A histidine on an otherwise largely nonpolar stretch of helix lay at the middle of the binding site on the target, a HEPN AbiU2-like domain-containing protein from Alphaproteobacteria. A 73-residue minibinder addressed this site with its second and third helices.

Target sequence: MLSIKNKIWLLDEVVSTAFGSWHIYLAGHDKFSDWPEECRSQSAYRGYTTLRSLLCHSLMVACYALVDSSNKAYSLHHAVKDPDLIVTPMAVNKCENCLRLRSKIATYRNNVTAHVNNRRTQSEWAQFANIKNGEIDAFLLSARAVVEELGKVNLGTEFVPSSRMPFQRDFNEFCRVIIDNKS

Starting binder sequence: MTREELAEELLRRIREAELKTPEEVLDLYLEISDEAEKFAEAEGTPEASAFFNRLHRKIGAEFIKVLIEVIAS

Each step mutated the current lead, initially the starting binder, and was compared with it. All structures and changes in binding were computed, and none was measured.

With leucine in place of Ile64 and threonine in place of Ile68, predicted binding came out far weaker than for the starting binder. On the binder's third helix, Ile64 had rested against the target's Leu51, and Ile68 against its Phe174 and Ile178. The variant could not be placed reliably. Threonine's hydroxyl may have suited that greasy patch poorly, but leucine's different branching could also have mattered.

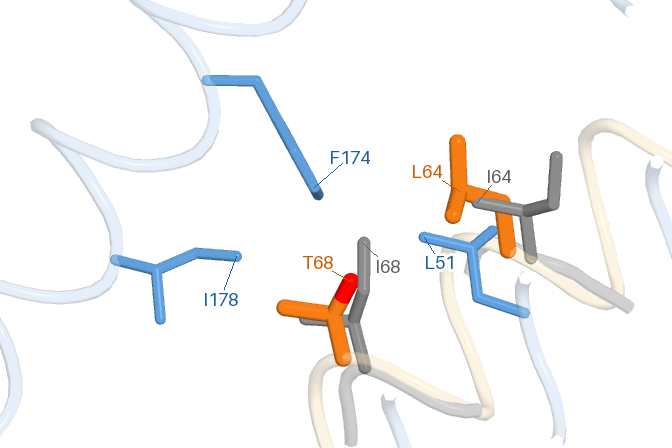
Leucine in place of Ile64 and threonine in place of Ile68 near the target's Leu51, Phe174 and Ile178, with old side chains gray, new ones orange and target residues blue. Each close-up shows one of several predicted models, with close polar atoms joined by dashes; a bond that most other predictions lack is treated as absent in the text.

For methionine in place of Leu26, the predicted binding outlook was positive. This second-helix position kept its contacts with the target's Ser53 and Leu54 and added Thr50, probably because an unbranched side chain could reach farther. The binder's Leu30 also picked up the target's Val116. This variant became the current lead.

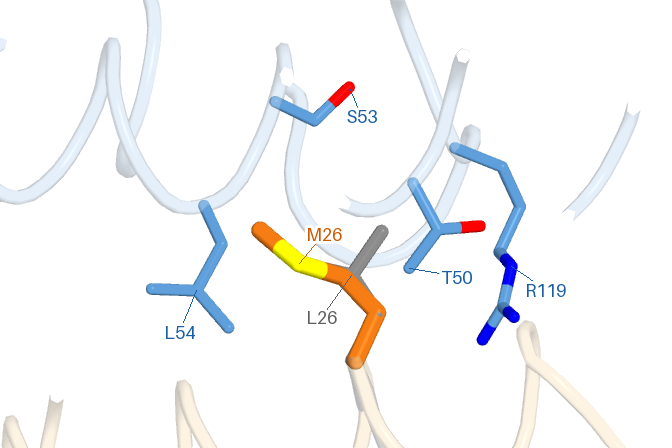
Methionine in place of Leu26, with the target's Thr50, Ser53, Leu54 and Arg119.

Once threonine in place of Tyr29 and valine in place of Ile68 were introduced, the modelled interaction weakened sharply. Tyr29, on the binder's second helix, had lain against the target's Leu54 and central His57, hydrogen-bonding to the latter. Both mutations shortened contacting side chains, plausibly leaving gaps, but no dependable structure emerged to show this. Neither was kept.

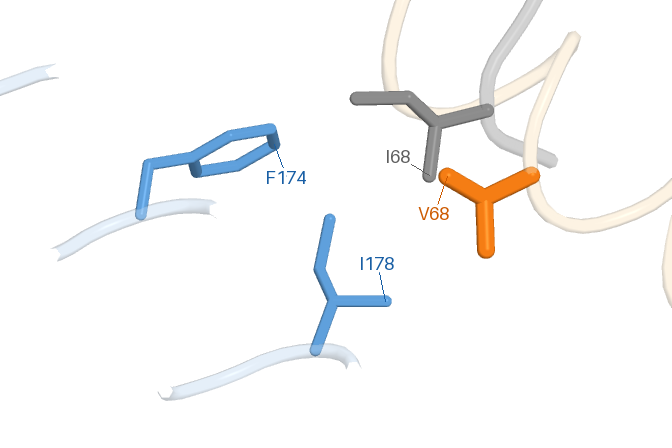
Valine in place of Ile68, with the target's Phe174 and Ile178.

Where alanine was put in place of both Thr45 and Leu67, predicted affinity fell steeply. The binder's loop residue Thr45 had only grazed the target's Lys72, whereas Leu67, on its third helix, had covered the target's Thr50 and Leu51. Lost leucine packing seemed the likelier cause, although the mutations were not separated and the variant's placement was uncertain.

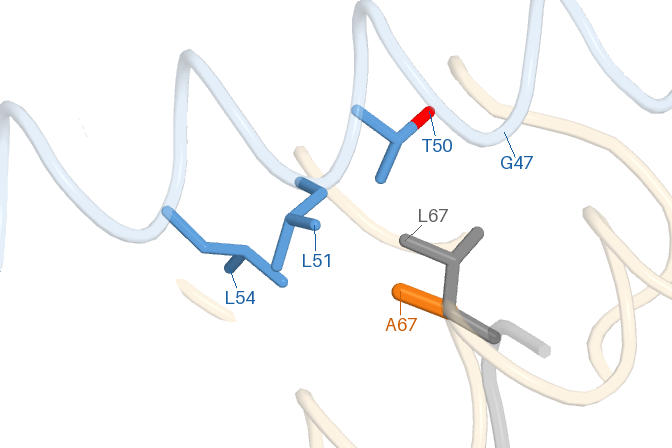
Alanine in place of Leu67, with the target's Gly47, Thr50, Leu51 and Leu54.

Once phenylalanine stood in place of Met26 and tyrosine in place of Arg57, the computed interaction was undermined. Phe26 reached the target's Trp125 but gave up its Thr50. On the third helix, Tyr57 leaned on the target's Thr17, where arginine had only brushed Glu13 and Thr17. A rigid ring may have fitted less well than a flexible chain at either position, and the current lead stayed.

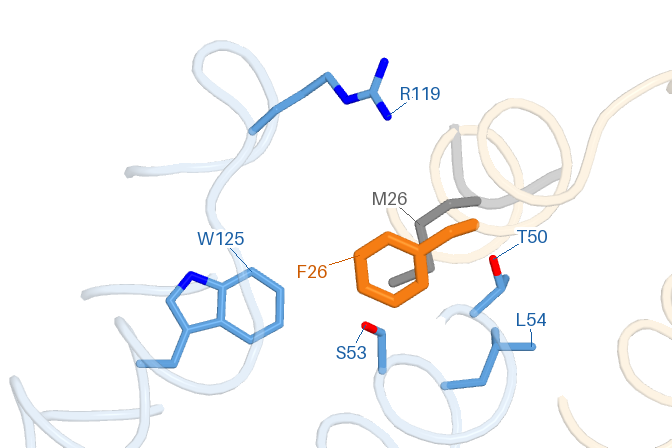
Phenylalanine in place of Met26, with the target's Thr50, Ser53, Leu54 and Trp125.

The binder with methionine in place of Glu47 and histidine in place of Ile71 was predicted to underperform the current lead by a wide margin. At opposite ends of the third helix, Glu47 had hydrogen-bonded to the backbone of the target's Met1, and Ile71 had sat against its Gly47. Losing that bond or crowding the glycine with a polar ring could have been responsible, but there was no trustworthy complex to inspect.

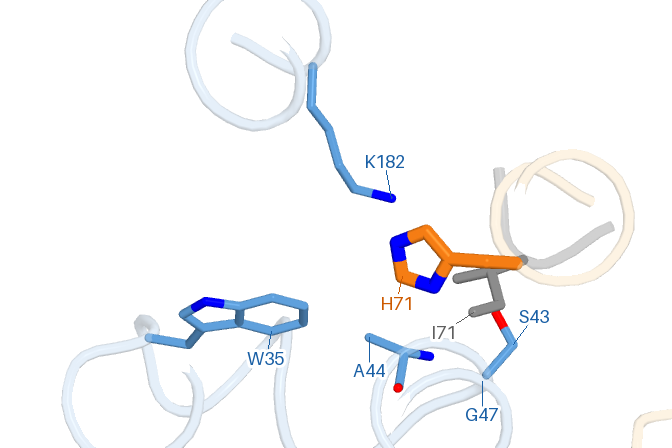
Histidine in place of Ile71, with the target's Trp35, Ser43, Ala44 and Gly47.

With glutamate in place of Arg54 and valine in place of Leu67, computed binding came out much weaker, and no clear binding arrangement was found. Arg54, on the binder's third helix, had formed a salt bridge with the target's Glu13, so reversing its charge probably turned attraction into repulsion. Valine may also have fallen short of the target's Thr50 and Leu51.

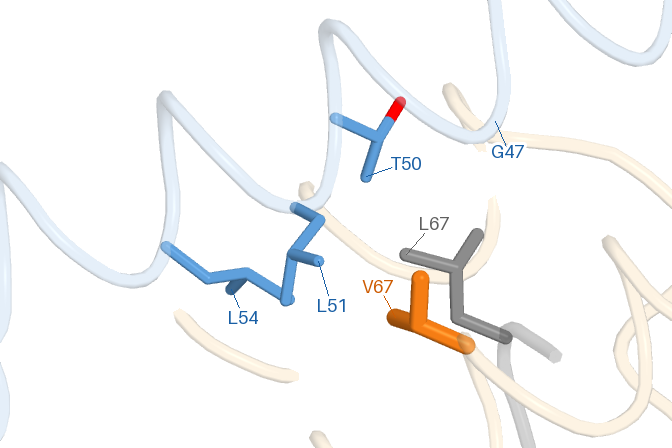
Valine in place of Leu67, with the target's Gly47, Thr50, Leu51 and Leu54.

Valine in place of Ile71 gave a favorable binding outlook in the prediction. The position traded packing on the target's Gly47 for a backbone hydrogen bond to its Ser43. Removing one carbon while staying nonpolar perhaps let the end of the helix settle differently. Although the binder's Leu30 lost contact with the target's Val116, Val71 joined Met26 in the current lead.

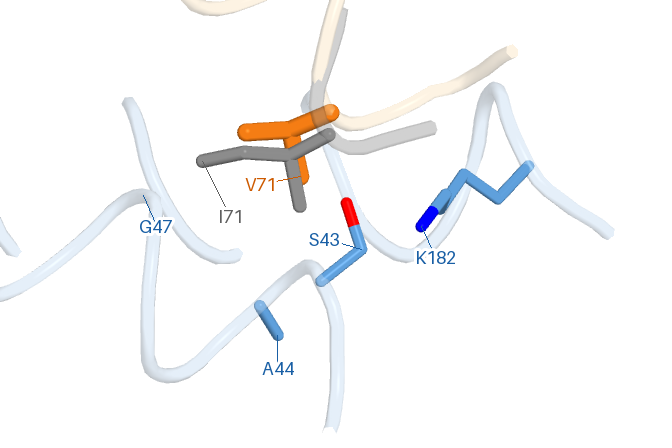
Valine in place of Ile71, with the target's Ser43, Ala44, Gly47 and Lys182.

Once histidine in place of Arg54 and phenylalanine in place of Ala61 were introduced, the predicted interaction strengthened. His54 replaced the salt bridge to the target's Glu13 with a hydrogen bond and packing, suggesting that a full positive charge was unnecessary. Position 61, also on the third helix, had no consistent target contact before or after, so the contacts did not explain any contribution from it. Both mutations were carried forward.

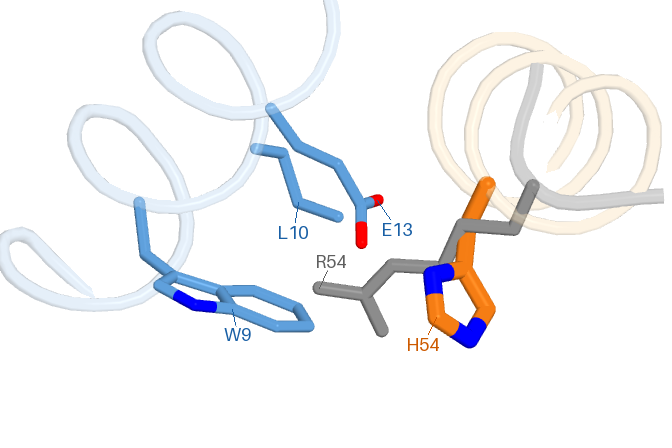
Histidine in place of Arg54, with the target's Trp9, Leu10 and Glu13.

Where tyrosine was put in place of both His56 and Phe63, expected affinity dropped heavily. On the binder's third helix, His56 had pressed against the target's Val61, while Phe63 had scarcely met its Leu54. The larger ring at 56 or the added hydroxyl at 63 may have been hard to accommodate, but the modelled complex was too uncertain to say.

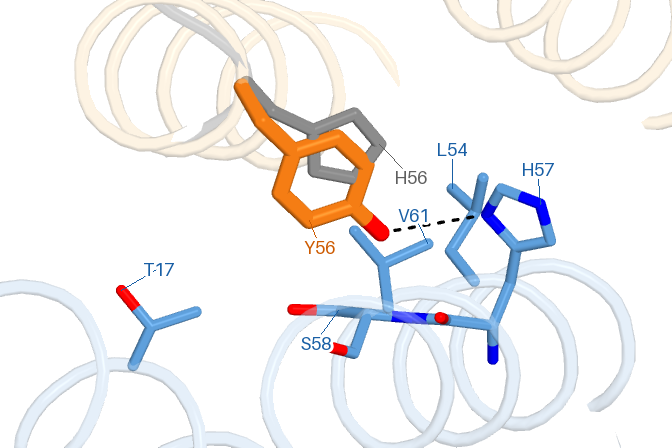
Tyrosine in place of His56, with the target's Leu54, His57, Ser58 and Val61.

Once asparagine stood in place of Met26 and aspartate in place of Pro46, the modelled interaction was severely undermined, leaving no credible placement. Met26 had spanned the target's Thr50, Ser53 and Leu54, and Pro46, at the start of the third helix, had touched its Lys72. Short, polar asparagine probably made a poor partner for leucine, and any attraction between aspartate and lysine did not rescue the pair.

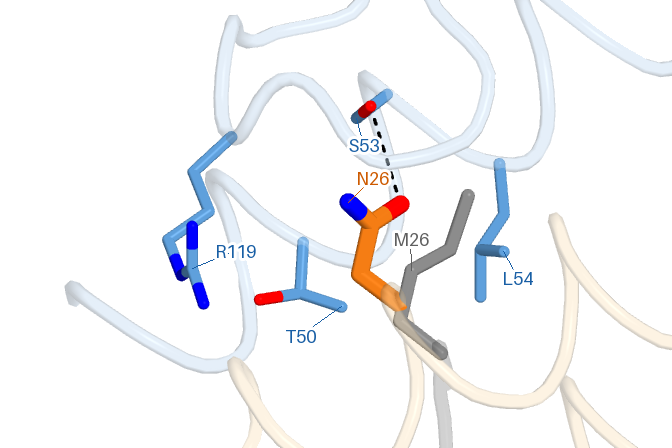
Asparagine in place of Met26, with the target's Thr50, Ser53, Leu54 and Arg119.

The binder with lysine in place of Tyr29 fell far behind the current lead in predicted binding. Its position on the target was unresolved, but this step isolated the tyrosine. A flexible, charged chain presumably could not reproduce the ring's packing on the target's Leu54 and His57 together with its hydrogen bond.

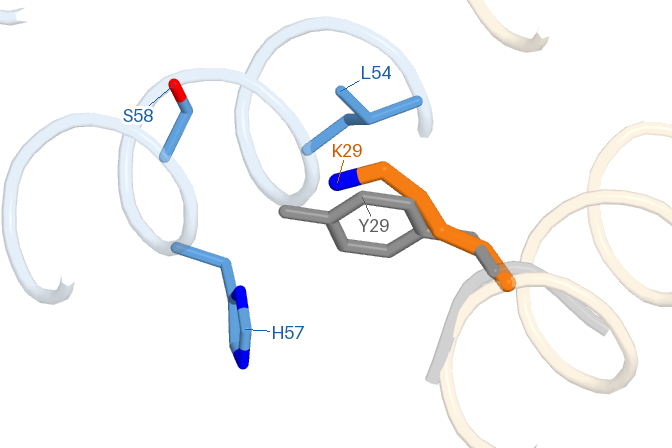
Lysine in place of Tyr29, overlaid on the earlier design's pose, with the target's Leu54, His57 and Ser58.

With leucine in place of Met26 and methionine in place of Asn53, predicted binding came out about equal to the current lead's. Leu26 lost the target's Thr50. On the third helix, Met53 reached the target's Leu10, Val14, Val61 and Ala65, where asparagine had met only Val14. Since methionine had earlier beaten leucine at 26, a gain at 53 may have offset a loss. Neither mutation was kept.

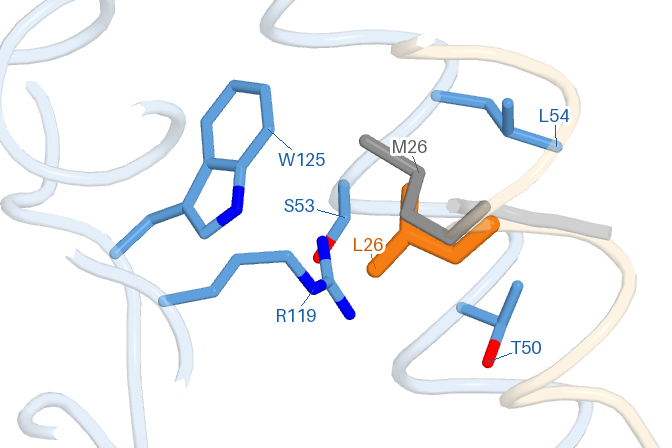
Leucine in place of Met26, with the target's Thr50, Ser53, Leu54 and Trp125.

For leucine in place of Gly60 and lysine in place of Ala72, the computed binding outlook was positive. Midway along the third helix, glycine had hardly reached the target's Leu54, whereas Leu60 met its Ser58 and Phe167, plausibly filling empty space. Position 72, previously without a stable partner, formed a salt bridge with the target's Glu173 and lay against its Val177, despite the like charge of nearby Arg176.

The binder's Phe61 and Ile64 also engaged the target's Phe167, and the binder's Arg57 hydrogen-bonded to the target's Ser16, while Met26 lost the target's Thr50. Both mutations entered the current lead, their separate contributions unknown.

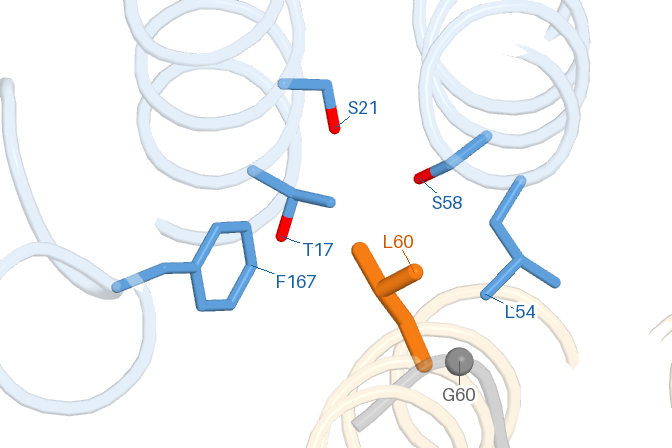
Leucine in place of Gly60, with the target's Leu54, Ser58 and Phe167.

Once glycine in place of Ala50 was introduced, the predicted interaction persisted essentially unaltered. This third-helix alanine had only skimmed the target's Leu2 and Leu10, and glycine still skimmed Leu10. The methyl group apparently added little at the interface, and the current lead stood.

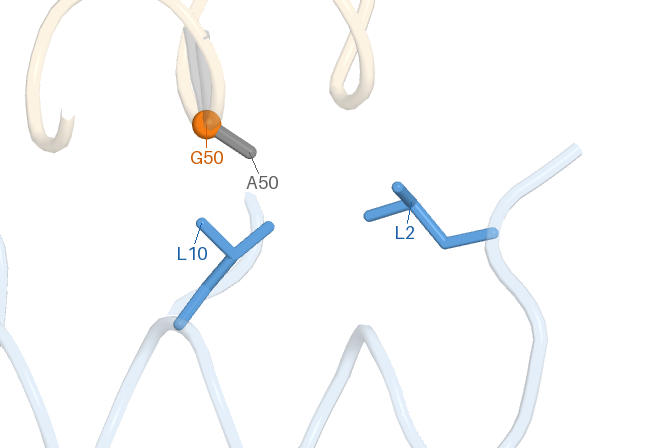
Glycine in place of Ala50, with the target's Leu2 and Leu10.

The best design overall carried Met26, His54, Leu60, Phe61, Val71 and Lys72, and was predicted to bind far better than the starting binder, with a confidently modelled interface.

Final binder sequence: MTREELAEELLRRIREAELKTPEEVMDLYLEISDEAEKFAEAEGTPEASAFFNHLHRKILFEFIKVLIEVVKS

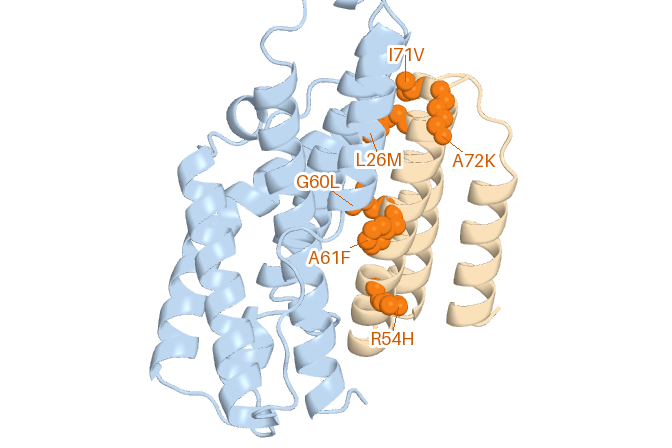
The whole final complex, with the target pale blue, the binder pale orange and side chains that differ from the start as orange spheres.

For this target, the predictions favored a largely nonpolar binding face, with tyrosine at binder position 29 against the target's Leu54 and His57 and flexible methionine at 26. In the best design, the binder's Leu60, Phe61 and Ile64 gathered around the target's Phe167, the binder's Leu67 and Ile68 met the target's Phe174, and a compact valine sat at 71. Polar partners completed the face: the binder's His54 for the target's Glu13, Arg57 for its Ser16 and Thr17, Lys72 for its Glu173, and glutamates at 23, 37 and 41 for its Arg46 and Arg109.

The predictions argued most directly against lysine at binder position 29. On the less certain evidence of paired mutations, they also disfavored shorter side chains at 67 and 68, polar ones at 26 and 71, added aromatic bulk at 26, 56 and 57, and a negative charge facing the target's Glu13.